# Substitutions in a minibinder for a Bacteroidota protein tyrosine phosphatase

This site on a Bacteroidota protein tyrosine phosphatase mixes oily side chains with acidic and basic ones. A binder has to cover the nonpolar surface without stranding nearby charges away from water or a partner.

The target sequence: MKKILVLCTGNACRSQMAEAYLRFFTQGKAEVYSAGINPHAVHPLAISVMREDNIDISNAYSKSVAEFSGENFDYLITVCAHAEEKKPADISAELFYHYDIPDPEEAVEMKVEEPFSVFSNTRELIKREMLRFIGKHVELTITSEASEM

The starting minibinder, 68 residues with two helices facing the target: MSEEEEKELKKYVALALKHVRQLFKNFLKLKENPTEEDIERLVKKGVELFSLFIEVFFELILERRKKQ

Co-folded model of the target and the binder:
Amino acid sequence: MKKILVLCTGNACRSQMAEAYLRFFTQGKAEVYSAGINPHAVHPLAISVMREDNIDISNAYSKSVAEFSGENFDYLITVCAHAEEKKPADISAELFYHYDIPDPEEAVEMKVEEPFSVFSNTRELIKREMLRFIGKHVELTITSEASEM
Amino acid sequence: MSEEEEKELKKYVALALKHVRQLFKNFLKLKENPTEEDIERLVKKGVELFSLFIEVFFELILERRKKQ
């Protein structure tokens, strides 16, 4: 079973969305975790936009990457530049990947776009990138059910 | 399209349908009495999810062809 850690700065939005989509796309056949360099509360709009896509993350909580100190992963995925720069040396992974996903909280602070739309666009980008990641790097076995069709 | 690519497309179609089915199951667990509007929204999300799998499949295939 593959073990995946998704890392961002706050563990409040992008990595929570990424964790949820990786778990959804692997259908429980991978161990998926997320953490932050400087964790803060899961953003309500992250919960809202995920619920719009029929994924409930209301029980998700933000956690420090320090909780995974000394653990080994098959994949470490960073979803922001700060997390890629500051990722701890004592977390071991077989392979490392980076996706530079725009910060929806920063975009909302700049009052450029409607907040729900900003978070929705971030969700769609992460959803696509996580499916691409799985298709490219994680061999998804077609279940007996699917291959019999 | 190569024989290997055709086999992979079949796999992606099967995966897409499996995930759409899971999406519908999740919805039914959360909504005891869905409205017609709820169902229309769900069907749209199902079509979007299926389309995403197919789009990603072609993106990956074309990416591989460029590296060859």

All structures and binding effects here are computed, and none has been checked by experiment. Each mutant is made from the running best binder and compared with it.

## Glutamate 59 to aspartate

Does the length of this helix 2 acid matter? Predicted binding is about the same, and the starting design stays. Binder Glu59 forms salt bridges with target Arg128 and Arg132, while the shorter aspartate reaches only Arg132, suggesting that the Arg128 bridge is dispensable.

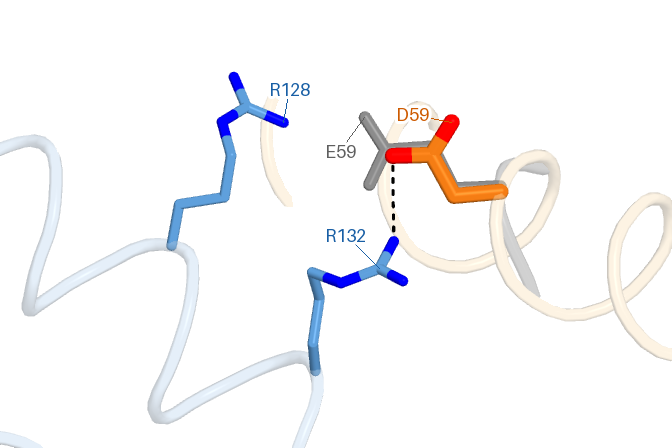
Glutamate 59 to aspartate beside target Arg128 and Arg132, with the old side chain gray, the new one orange and target residues blue. Throughout, dashed lines are the polar contacts of just the one model drawn; the discussion ignores those that don't recur across predictions.

## Leucine 49 to aspartate, valine 56 to phenylalanine

How does helix 2 take added charge and bulk? The calculation strongly disfavors the mutant, which is dropped. Binder Leu49 originally rests on target Phe24, and binder Val56 on target Leu131 and Arg132. The mutant cannot be placed reliably. A buried acid, a crowded ring or both could be responsible.

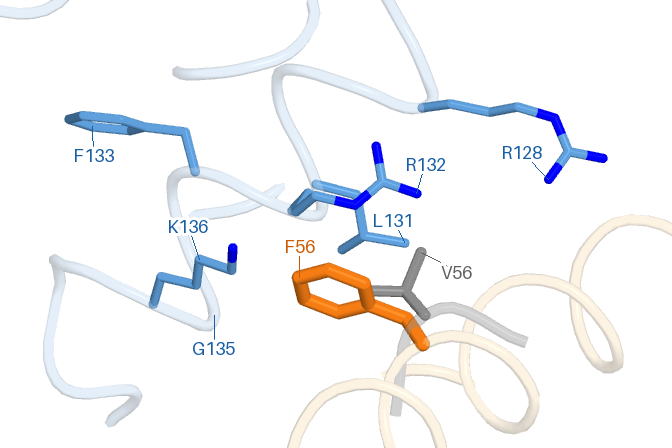
Valine 56 to phenylalanine near target Arg128, Leu131, Arg132 and Gly135.

## Phenylalanine 53 to isoleucine

What if a branched side chain replaces this helix 2 ring? The mutant is predicted to bind more tightly and becomes the running best. Binder Ile53 keeps target Leu131 but gives up target Phe25, which binder Leu49 now reaches. Binder Phe57 also gains target Leu131 and Gly135. The smaller residue may let its neighbors settle closer, outweighing a lost hydrogen bond and salt bridge elsewhere.

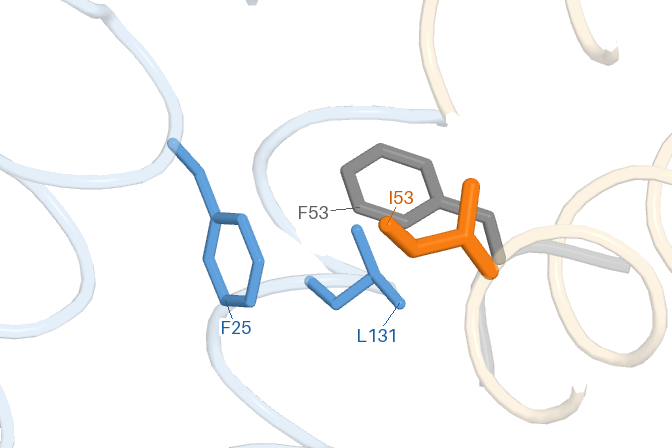
Phenylalanine 53 to isoleucine beside target Phe25 and Leu131.

## Glutamate 8 to arginine, arginine 64 to tyrosine

Do charges near the binder's ends matter? The calculation shows no real preference, so neither substitution is kept. Neither position engages the target consistently before or after, although binder Leu49 loses target Phe25.

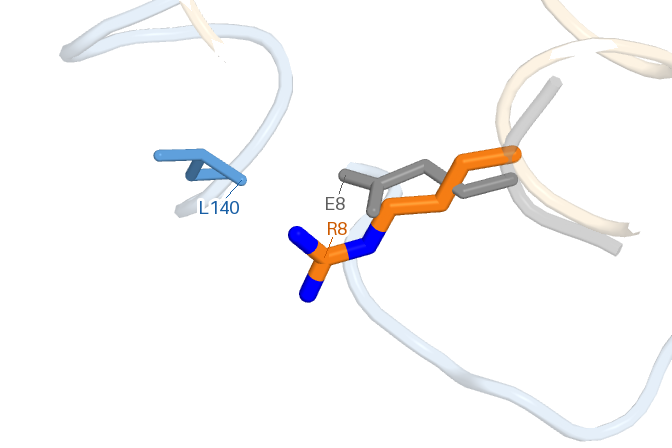
Glutamate 8 to arginine, shown with target Leu140.

## Phenylalanine 27 to asparagine, leucine 52 to alanine

What follows from a smaller residue on each helix? The mutant is far less likely to bind, by the model, and is discarded. Beforehand, binder Phe27 lies against target Asn54, and binder Leu52 against target Lys127, Arg128 and Leu131. Afterward, no dependable binding arrangement emerges. Lost nonpolar surface at either position is a plausible cause.

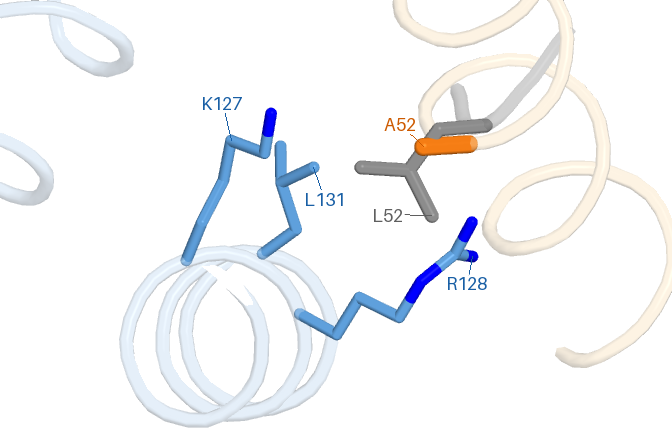
Leucine 52 to alanine beside target Lys127, Arg128 and Leu131.

## Leucine 23 to tryptophan, leucine 60 to alanine

What if helix 1 gains bulk while helix 2 sheds it? Predicted binding hardly moves, and both leucines stay. Binder Leu23 touches target Asn54, whereas tryptophan also covers target Phe24 and Asp53 and adds hydrogen bonds. Binder Ala60 keeps target Gly135 but loses Lys136, and binder Lys45 loses its bridge to target Asp53. Gains and losses may cancel.

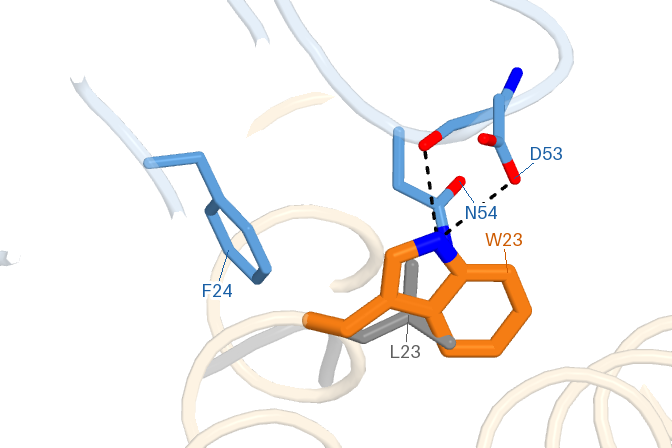
Leucine 23 to tryptophan beside target Phe24, Asp53 and Asn54.

## Lysine 11 to threonine, leucine 30 to serine

How do small hydroxyl side chains fare on helix 1? They are predicted to weaken binding and are not kept. Binder Lys11 only grazes target Thr143, while binder Leu30 leans on target Asn54 and Asp56. Neither replacement holds a contact, and binder Asn26 and Phe57 lose packing too. The new side chains are probably too short to reach.

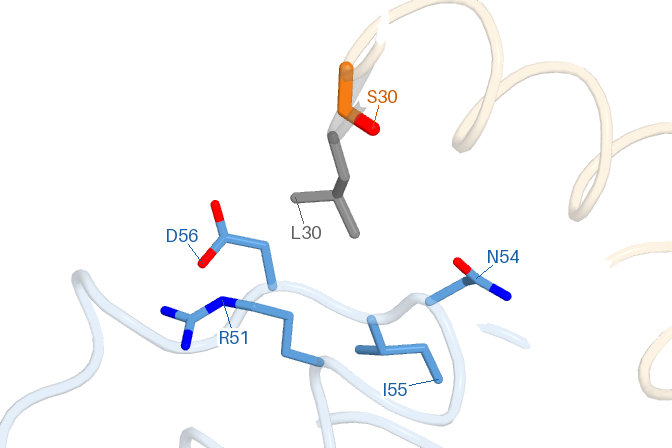
Leucine 30 to serine near target Arg51, Asn54, Ile55 and Asp56.

## Lysine 11 to phenylalanine, leucine 30 to methionine

How do large nonpolar side chains fare at the same positions? The calculation favors this mutant, making it the running best. Binder Phe11 meets target Ile142, and binder Met30 adds target Arg51 and Ile55 to leucine's contacts. A ring suits isoleucine's oily surface, and flexible methionine can follow an uneven one, though their contributions cannot be separated.

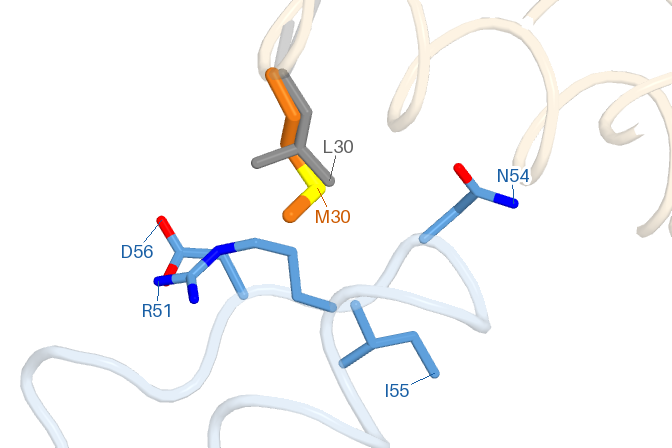
Leucine 30 to methionine near target Arg51, Asn54, Ile55 and Asp56.

## Leucine 23 to arginine, isoleucine 39 to serine

What happens when these oily residues turn polar? The mutant is predicted to bind much more weakly and is set aside. Binder Arg23 pairs with target Asp53 but approaches the positive target Lys127, and binder Asn26 loses its hold on target Asn54. Position 39 on helix 2 has no lasting target contact either way, so serine might act through the binder's fold.

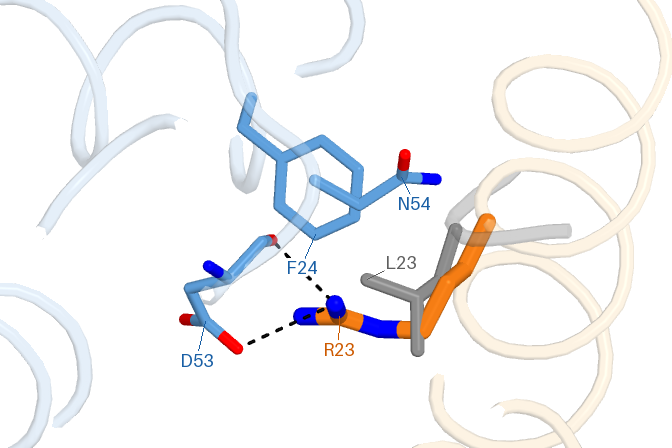
Leucine 23 to arginine beside target Phe24, Asp53 and Asn54.

## Leucine 52 to phenylalanine

What does a ring do in the middle of helix 2? It is predicted to weaken binding greatly, so leucine stays. Binder Phe52 still meets target Lys127, Arg128 and Leu131, but the binder shifts, separating its Gln22 from target Phe24 and its Asn26 from target Asn54. The ring seems too bulky to fit without displacing helix 1.

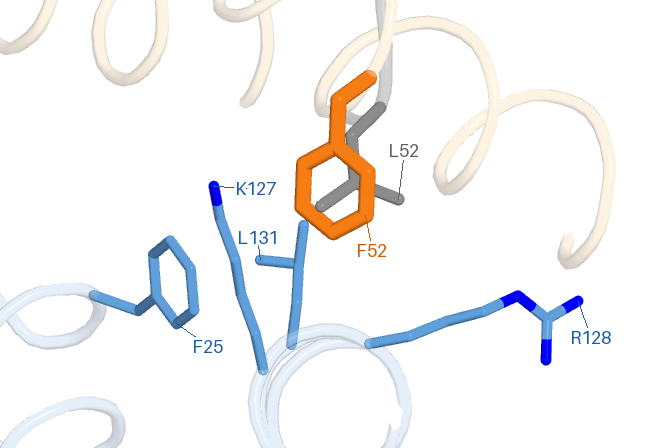
Leucine 52 to phenylalanine among target Phe25, Lys127, Arg128 and Leu131.

## Leucine 23 to lysine, phenylalanine 27 to histidine

What about polar residues on adjacent turns of helix 1? By the model, this mutant is much less likely to bind, and it is dropped. Binder Lys23 trades packing against target Asn54 for a salt bridge to Asp53, which binder Lys45 loses. Binder His27 only brushes target Asn54. The mutant appears to sacrifice packing merely to exchange one bridge for another.

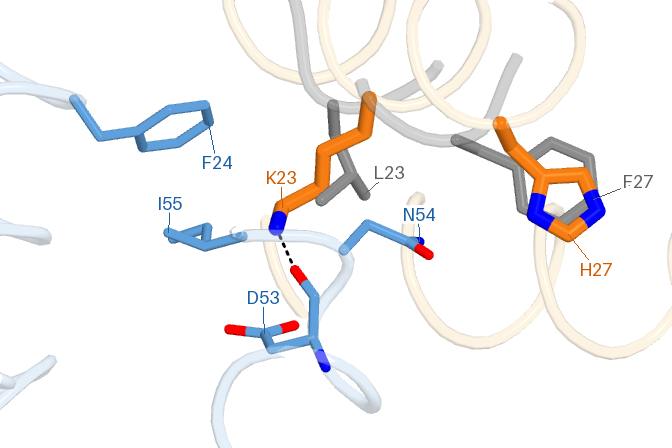
Leucine 23 to lysine and phenylalanine 27 to histidine near target Phe24, Asp53, Asn54 and Ile55.

## Lysine 18 to histidine

Does this helix 1 charge make a difference? Computed binding is essentially unchanged, and lysine remains. Binder Lys18 sits near the similarly charged target Lys29. The mostly neutral histidine avoids that pairing but only skims target Gln27, and binder His19 loses its hydrogen bond to that glutamine, perhaps offsetting any relief.

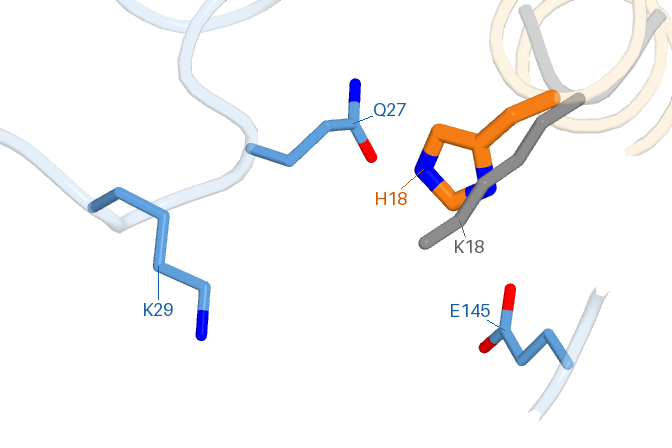
Lysine 18 to histidine near target Gln27, Lys29 and Glu145.

## Histidine 19 to serine, lysine 66 to alanine

What comes of trimming these side chains? The pair is predicted to strengthen binding and joins the running best. Binder His19 on helix 1 contacts target Phe24, Phe25 and Gln27, while serine keeps only Phe24. Binder Ile53 now reaches target Phe25, possibly because serine makes room, though binder Phe57 loses its packing. Position 66 has no stable target contact in either form, but its effect is not isolated.

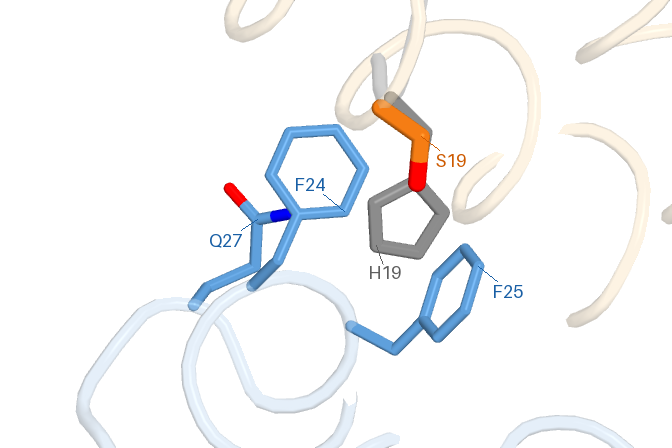
Histidine 19 to serine beside target Phe24, Phe25 and Gln27.

## Lysine 18 to histidine, leucine 23 to arginine

What if a positive charge moves along helix 1? The mutant is disfavored by the calculation and left behind. Binder His18 rests on target Gln27 instead of Met149. Binder Arg23 again bridges to target Asp53 close to Lys127, while binder Lys45 loses its own bridge. Since His18 alone changes little in the earlier mutant, arginine is the likelier cause.

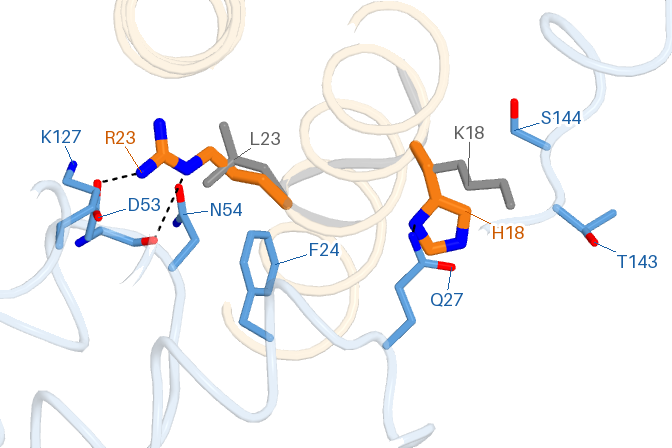
Leucine 23 to arginine and lysine 18 to histidine with target Gln27, Asp53, Asn54 and Lys127.

## Lysine 18 to histidine, leucine 42 to glutamine

How does that histidine combine with an amide on helix 2? The mutant is about as likely to bind, by the model, and the running best stands. Binder His18 again meets target Gln27. Binder Gln42 hydrogen-bonds to target Asn54, which leucine scarcely reaches, but binder Lys45 loses target Asp53. An exposed hydrogen bond may gain little over bonding with water.

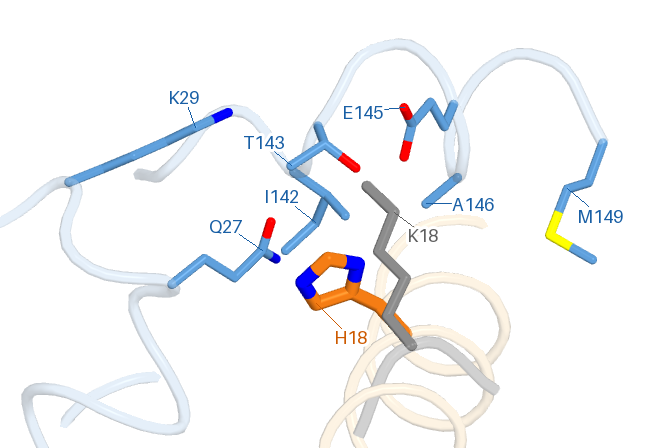
Lysine 18 to histidine near target Gln27, Lys29 and Met149.

## Phenylalanine 11 to asparagine, tyrosine 12 to histidine

How much do these helix 1 aromatics matter? Predicted binding stays about level, and neither substitution is adopted. Binder Phe11 lies against target Glu139, Ile142 and Thr143, while asparagine just brushes the latter two. Binder position 12 grazes target Gly135 either way. This edge of the interface appears tolerant.

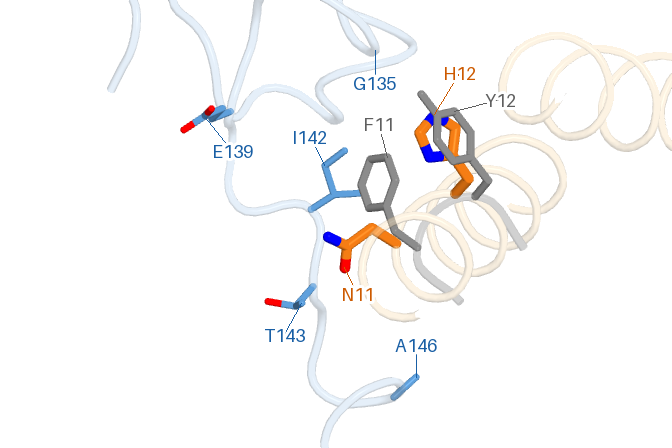
Phenylalanine 11 to asparagine and tyrosine 12 to histidine near target Gly135, Glu139, Ile142 and Thr143.

## What the target wants from a binder

The overall best design: MSEEEEKELKFYVALALKSVRQLFKNFLKMKENPTEEDIERLVKKGVELFSLIIEVFFELILERRAKQ

It carries lysine 11 to phenylalanine, histidine 19 to serine, leucine 30 to methionine, phenylalanine 53 to isoleucine and lysine 66 to alanine. It is predicted to bind far more tightly than the start, with a confidently modeled interface.

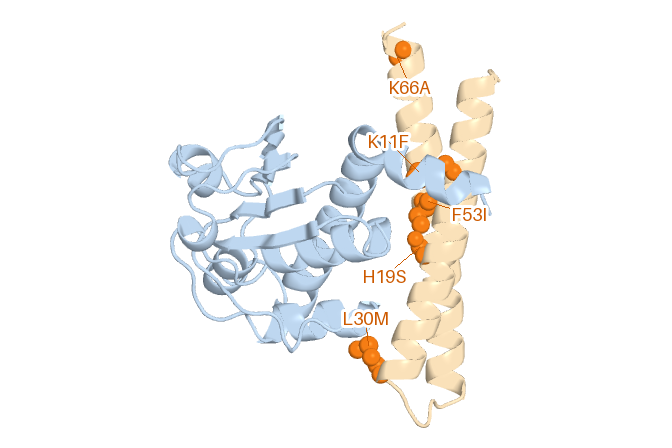
The whole final complex, target pale blue and binder pale orange, with side chains that differ from the start as orange spheres.

The predictions favor a core of medium-sized aliphatic side chains, binder Leu49, Leu52, Ile53 and Val56, over target Phe24, Phe25 and Leu131. Around it, binder Glu55, Glu59 and Glu63 face target Arg128 and Arg132, and binder Lys45 pairs with target Asp53. On helix 1, the favored design has a small Ser19, with nonpolar Leu23, hydrogen-bonding Asn26 and flexible Met30 along the target's Asn54 loop. Binder positions 11 and 18 look more forgiving.

The predictions argue against phenylalanine at binder position 52 and positive charge at 23, even when it makes a salt bridge. Paired substitutions also suggest avoiding an acid at 49, a ring at 56, polar residues at 27 and very short side chains at 30 or 52.